# Mutating a nanobody against the dihydroneopterin aldolase MtpD C-terminal domain-containing protein

The target was a dihydroneopterin aldolase MtpD C-terminal domain-containing protein from a Nitrososphaeria archaeon, possibly just one domain of it.

Target sequence: MTELDLARRYFSLKMNDRERAIFETGIALSTILHLLHGMPIPRSRSAVRRLERAMEEVAKTQPFRRRVRVKIYPRARGGVYGYDVARGENVYASVEVRYGSSSVIGELRWIRRLGYPLMYIKEIKNHGK

Starting nanobody sequence: QVQLQESGGGLVQPGGSLRLSCTASESLSSILLMGWYRQISGKERELVARIIILIDYKDYSDSVKGRFTITRDNTKNTVYLQMNSLKRGDTAVYYCNARLVRGRGVLNIWGQGTQVTVSS

Predicted starting complex, target first:
Amino acid sequence: MTELDLARRYFSLKMNDRERAIFETGIALSTILHLLHGMPIPRSRSAVRRLERAMEEVAKTQPFRRRVRVKIYPRARGGVYGYDVARGENVYASVEVRYGSSSVIGELRWIRRLGYPLMYIKEIKNHGK
Amino acid sequence: QVQLQESGGGLVQPGGSLRLSCTASESLSSILLMGWYRQISGKERELVARIIILIDYKDYSDSVKGRFTITRDNTKNTVYLQMNSLKRGDTAVYYCNARLVRGRGVLNIWGQGTQVTVSS
């Protein structure tokens, strides 16, 4: 069963379910990063977990998100911290999007070798046609 | 459209108190983060206090810790800033801010601002 898609008429008719699911996954990952921009990271582990759950709940209000997972890593070194996560050094996210016959899993994480946060498509599943 | 309405600003003597209110035009349950920023004349807007609505987590700038308290009332869709022991350096326009998800976007919504003046 496909969720109601009030925005469908704005998308190219040439897009298939997989292309739409990939696009929505990119938006979902970007939403998480933008929500965290400038946000203070709580000092207690329990408050960090509560923030992770709140981020997941808010992100799931967007359509076609089946699963949202967020991990926030406080900065470990003793230097001065901004409460800013704009670079994504402190964030991991995983999102599963289902659109029609396609499911897509994307991730946002800091890639040590690259020196920056990366959003990417990890897995694409087709559920038949 | 989500709108924020501030109130409670005014003129107060050093050591005095004021309470600011910010009412959202819709339920706080859809808002991740609300807070207060201030703009001292000639300077950039700076954080004063924030609350992560869903977890009632509060964060304060160092300059106001112990003097200001942010609270929420979900039934009135309102966030409050109680400002005690006010100093001349607290004189500024205070702006309410909300960060929320709408549709496929993240919105940062600002109020119009309310003037706080601390003067003898």

Residues are numbered sequentially along each chain, without an antibody numbering scheme. Every structure and binding outcome here is a computational prediction, and none comes from an assay.

The site combined helices and loops. The nanobody's CDR1 lay against target Leu35, Met39 and Met55. CDR2 covered the target's Gly38 to Pro42 loop and a helix bearing Leu51 and Ala54, while CDR3 ran past target Leu35 to Gln62 and Glu24. Each variant was made from, and compared with, the best design so far, called the template.

## R50G

Under R50G, the interface was predicted to become stronger. In CDR2, Arg50 had hydrogen-bonded to the backbone of target Gly38 and packed against Pro40, whereas glycine only grazed target Tyr83. Binder Leu32 also lost its packing, but binder Leu33, Glu46 and Leu47 gained contacts with target Pro40, Tyr81 and Tyr83, respectively.

Removing the long side chain may have let the nanobody settle differently, though the contacts do not fully explain the gain. This variant became the template.

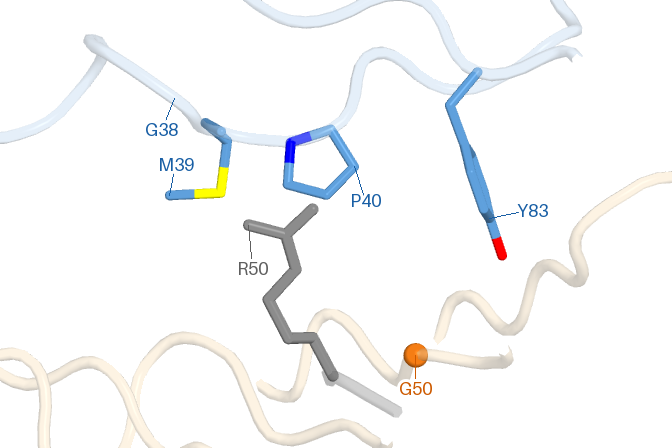
R50G near target Gly38, Met39, Pro40 and Tyr83, with the old side chain in gray, the new one in orange and target residues in blue. Only one of the repeated predictions is pictured each time, with dashes for its possible hydrogen bonds; only those that persist from model to model count as bonds in the text.

## R99F and V106I

Checked in silico, R99F with V106I looked like a major downgrade. In CDR3, Arg99 had hydrogen-bonded to the backbone of target His37 and touched Gly38. Phenylalanine packed on target Leu35 but could not supply that bond. Ile106 touched target His34 and Leu35, as valine had.

Losing a donor to the target backbone was a plausible cause, although the paired mutations could not be separated. Neither was kept.

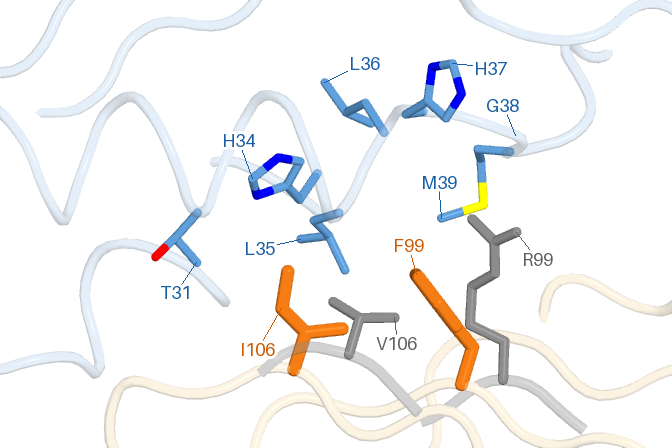
R99F and V106I beside target Thr31, His34 to Gly38, and Met39.

## L54F and I55V

When introduced into CDR2, L54F and I55V severely impaired predicted binding. Phe54 kept leucine's contact with target Ala54 and also reached Val58. Binder Ile55 had packed on target Arg50 and Leu51, but the shorter valine reached only Arg50. Binder Asp59 also lost contact with target Arg43.

Giving up hydrophobic packing on Leu51 may have outweighed the ring's extra reach. The template stayed unchanged.

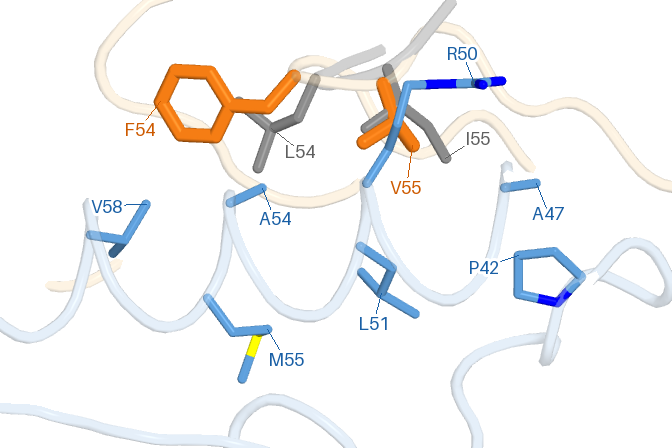
L54F and I55V near target Arg50, Leu51, Ala54 and Val58.

## L54V and D59G

With L54V and D59G, the modelled interface became weaker. Val54 still touched target Ala54. Binder Asp59, however, had formed a salt bridge with target Arg43 and a hydrogen bond from its own backbone to target Tyr83, and glycine held no steady contact.

Stripping position 59 of its side chain seemed the likelier cost, though it was not tested alone. Both mutations were dropped.

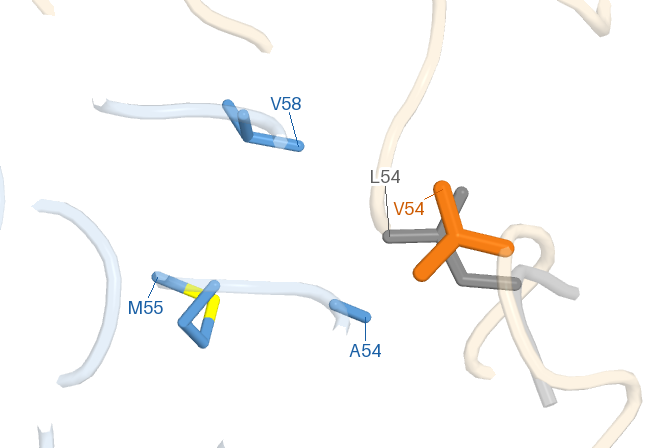
L54V beside target Ala54, Met55 and Val58.

## R104H and V106S

The CDR3 pair R104H and V106S looked like an upgrade in silico. Arg104 had formed a salt bridge with target Glu24 and packed on Ile27, but it sat near the like charge of target Arg65. Histidine hydrogen-bonded to Glu24 and packed on target Pro63 and Phe64, while its backbone bonded to target Thr31 and Arg65. Ser106 kept valine's contact with target Leu35 but left His34.

A compact, mostly neutral ring could plausibly satisfy Glu24 without repelling Arg65. The credit belonged to the pair, and both entered the template.

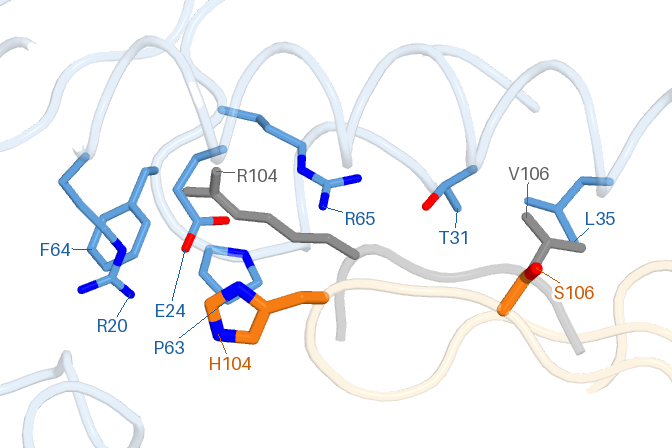
R104H and V106S near target Glu24, Leu35, Pro63, Phe64 and Arg65, with the old binder laid onto the new pose.

## L32V, G50K and L54F

Together, L32V, G50K and L54F improved predicted binding. In CDR1, Leu32 had touched target Leu35 and Val58, while valine sat against Met39, Met55 and Val58. Where Gly50 had no steady contact, lysine hydrogen-bonded to the backbone of target Gly38 and packed on Pro40. Phe54, like the leucine before it, touched target Ala54 and Val58.

Lysine thus restored the contacts of the original arginine, whose removal had helped, so those contacts alone were an incomplete explanation. Its slimmer tip, or valine's fit among the methionines, may have mattered. All three mutations were carried forward.

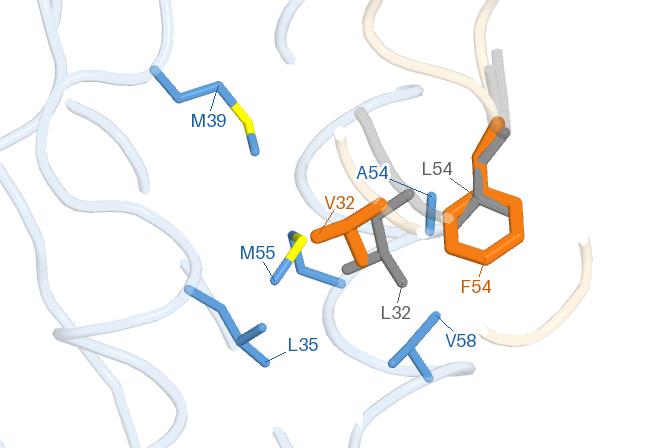
L32V and L54F against target Leu35, Met39, Ala54, Met55 and Val58.

## F54E and Y57L

Under F54E and Y57L, the interface was predicted to become much weaker. Glu54 kept target Ala54 but lost Val58, placing a charge beside nonpolar residues. Leu57 touched target Pro42, as tyrosine had, and binder His104 lost its backbone bond to target Thr31.

Aromatic rings often pack well against proline, so leucine may have been a poorer partner despite keeping the contact. Either mutation could have been responsible, and neither was retained.

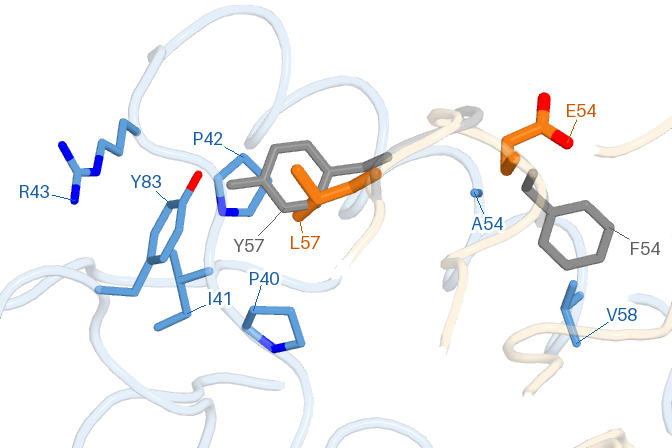
F54E and Y57L near target Pro40, Pro42, Ala54 and Val58.

## V101H and H104V

In silico, V101H with H104V was a steep downgrade, and the nanobody adopted a different pose. Val101 had packed among target Leu35, Val58 and Gln62. Histidine kept Leu35 and instead hydrogen-bonded to the backbone of target His34 and His37. Val104 lost all of histidine's hydrogen bonds and packing, and only brushed target His34.

The new bonds apparently could not compensate for dislodging CDR3. The template was kept.

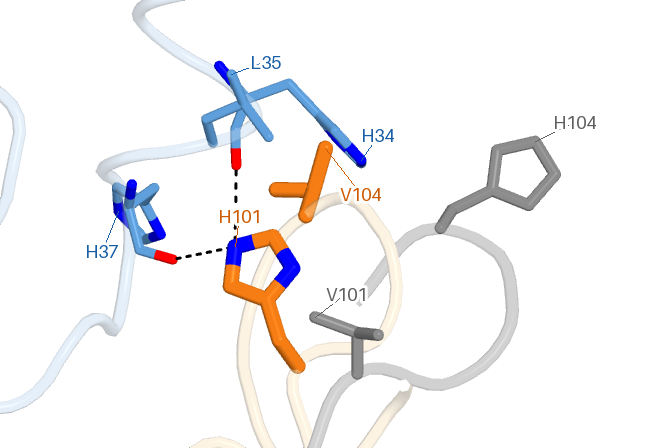
V101H and H104V near target His34, Leu35 and His37, with the old binder laid onto the new pose.

## Y57K and R102L

Introducing Y57K and R102L greatly impaired predicted binding, and no reliable pose emerged. In the template, Tyr57 had rested on target Pro42, while Arg102 in CDR3 had scarcely reached target Gln62.

Lysine removed a ring and brought positive charge toward the loop carrying target Arg43, but without a dependable structure this explanation remained a guess. The pair was discarded.

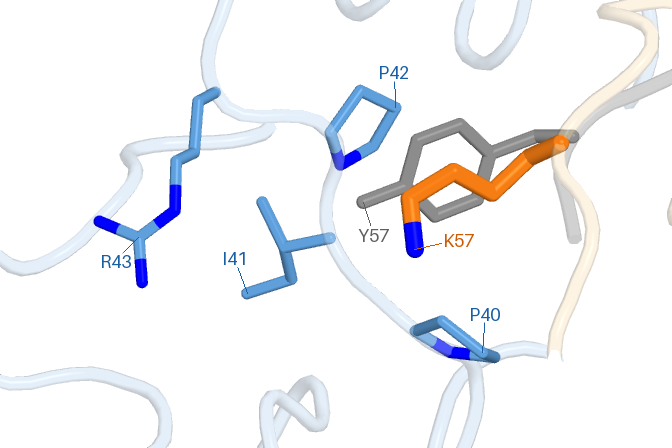
Y57K beside target Pro40, Ile41, Pro42 and Arg43.

## L33G, D59S and R99S

With L33G, D59S and R99S, the computed interface became far weaker. Gly33 lost leucine's marginal contact with target Met39, while Ser59 still touched target Pro40. Ser99 lost arginine's packing on target Leu35 and its hydrogen bonds to the backbone of Leu35 and His37. Binder Val32 and Lys50 also lost contacts.

Serine was probably too short to stand in for Arg99, whose replacement had again accompanied a large loss. None of the three was kept.

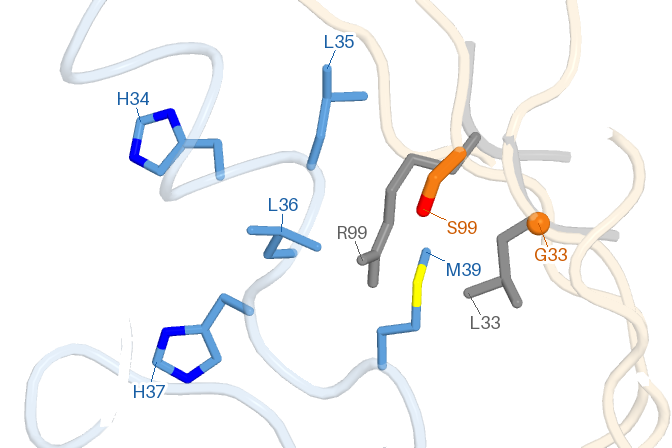
L33G and R99S near target His34, Leu35, His37 and Met39.

## V101N and G105N

Checked computationally, V101N with G105N looked like a severe downgrade, with no trustworthy pose. Val101 had occupied the patch formed by target Leu35, Val58 and Gln62, and the backbone of Gly105 had hydrogen-bonded to Gln62.

A polar amide may have suited that largely hydrophobic patch poorly, or a side chain at 105 may have distorted the loop. The template remained.

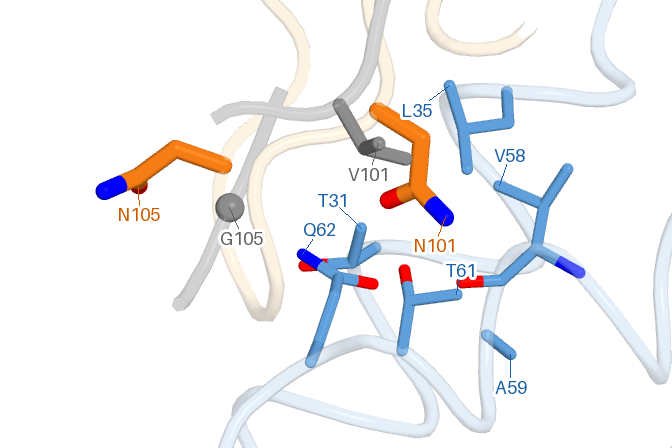
V101N and G105N near target Thr31, Leu35, Val58 and Gln62, with the variant laid onto the earlier design's pose.

## F54S

On its own, F54S had little effect on predicted binding. Phenylalanine had covered target Ala54 and Val58, whereas serine only grazed Ala54.

This single mutation suggested that the ring's packing contributed little, and so was unlikely to explain the earlier gain that included L54F. Phe54 stayed in the template.

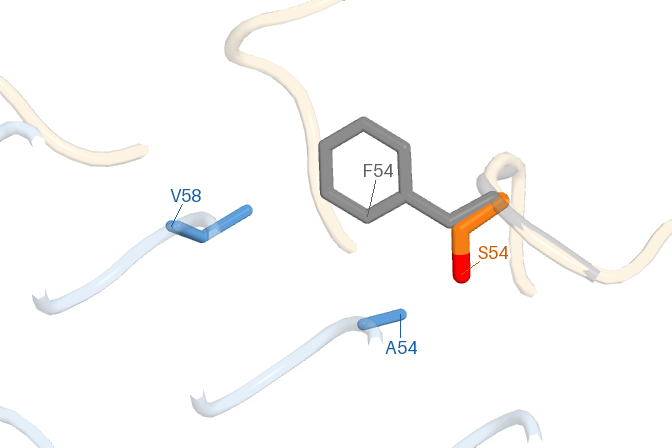
F54S beside target Ala54 and Val58.

## F54M and D59I

Under F54M and D59I, the modelled interface became neither clearly stronger nor weaker. Methionine preserved the contacts with target Ala54 and Val58, and isoleucine packed on target Pro40 as aspartate had.

Asp59 had no salt bridge in this template, which may explain why its charge was dispensable. Neither mutation was adopted.

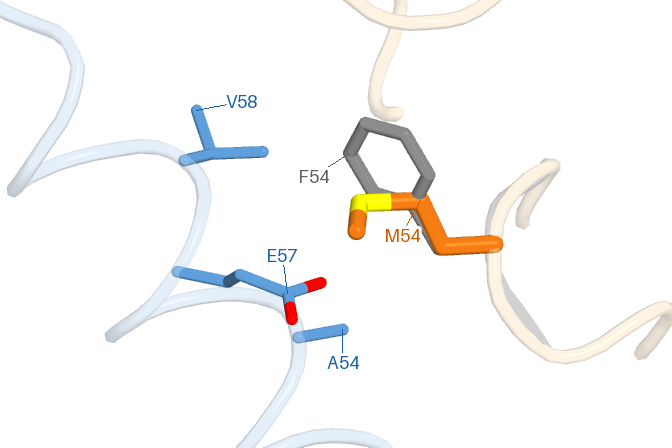
F54M beside target Ala54, Glu57 and Val58.

## F54L and Y57H

F54L with Y57H looked like a wash in silico. Leu54 still packed on target Ala54 and Val58. His57 kept tyrosine's contact with target Pro42 and added Pro40, while binder Val32 lost target Val58.

Unlike leucine or lysine, histidine preserved a flat ring at 57, consistent with a preference for rings beside these prolines. The template did not change.

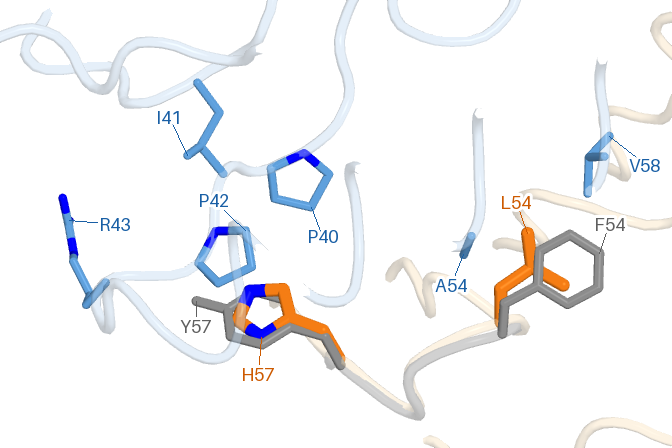
F54L and Y57H near target Pro40, Pro42, Ala54 and Val58.

## Y57L, H104F and S106L

When introduced together, Y57L, H104F and S106L sharply impaired predicted binding. Leu57 still touched target Pro42. Phe104 packed on target Ala7, Glu24, Pro63 and Phe64, but lost histidine's hydrogen bond to Glu24, and its backbone bonded to Gln62 instead of Thr31 and Arg65. Leu106 added target His34 to serine's contact with Leu35, while binder Gly105 lost its bond to Gln62.

Extra packing apparently did not repay the lost polar contacts, though Y57L may also have contributed. All three were rejected.

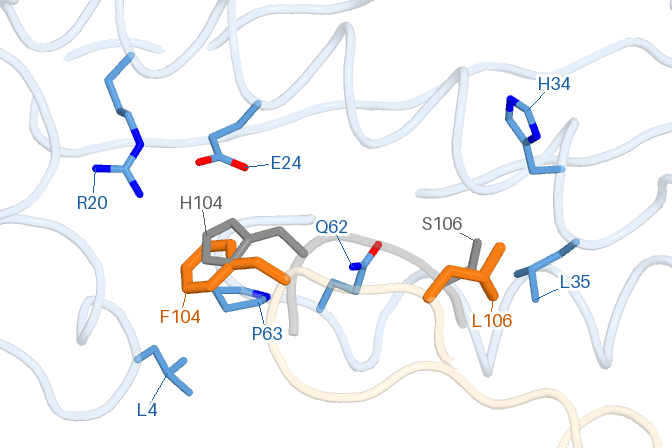
H104F and S106L near target Glu24, His34, Leu35, Gln62 and Pro63.

## The resulting design

The best design carried L32V, R50K (by way of glycine), L54F, R104H and V106S. It was predicted to bind far better than the starting nanobody, with a confidently modelled interface.

Final sequence: QVQLQESGGGLVQPGGSLRLSCTASESLSSIVLMGWYRQISGKERELVAKIIIFIDYKDYSDSVKGRFTITRDNTKNTVYLQMNSLKRGDTAVYYCNARLVRGHGSLNIWGQGTQVTVSS

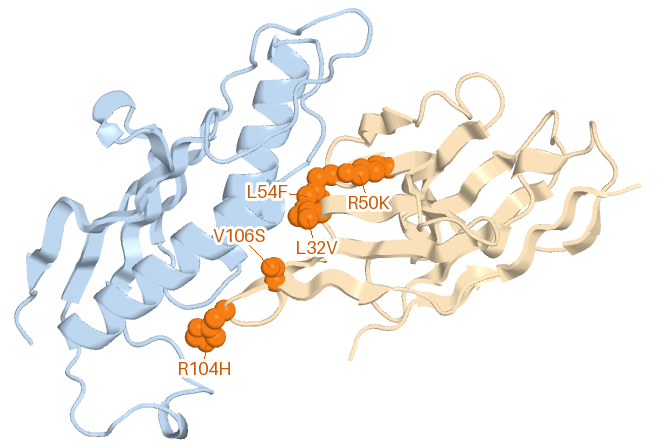
The whole final complex, with the target in pale blue, the binder in pale orange and side chains that differ from the start as orange spheres.

## What the predictions favored for this target

Most mutations were tested in groups, so these preferences are inferences. In CDR3, the predictions favored Arg99 donating hydrogen bonds to the target backbone at Leu35 and His37, and a small hydrophobic Val101 against target Leu35 and Val58. They also favored His104 as a polar ring beside target Glu24, with Gly105 and a small Ser106 following it.

In CDR1 and CDR2, the favored combination placed Val32 against the target's methionines, Lys50 at the backbone of target Gly38, Ile52 and Ile55 on target Leu51, and tyrosine or histidine at 57 on target Pro42. Binder position 54 tolerated several uncharged side chains, and position 59 accepted aspartate or isoleucine.

The changes to avoid were those that accompanied large predicted losses: replacing Arg99, shortening Ile55, removing the ring at 57, putting polar residues at 101, and putting nonpolar residues at 104 or bulkier ones at 106.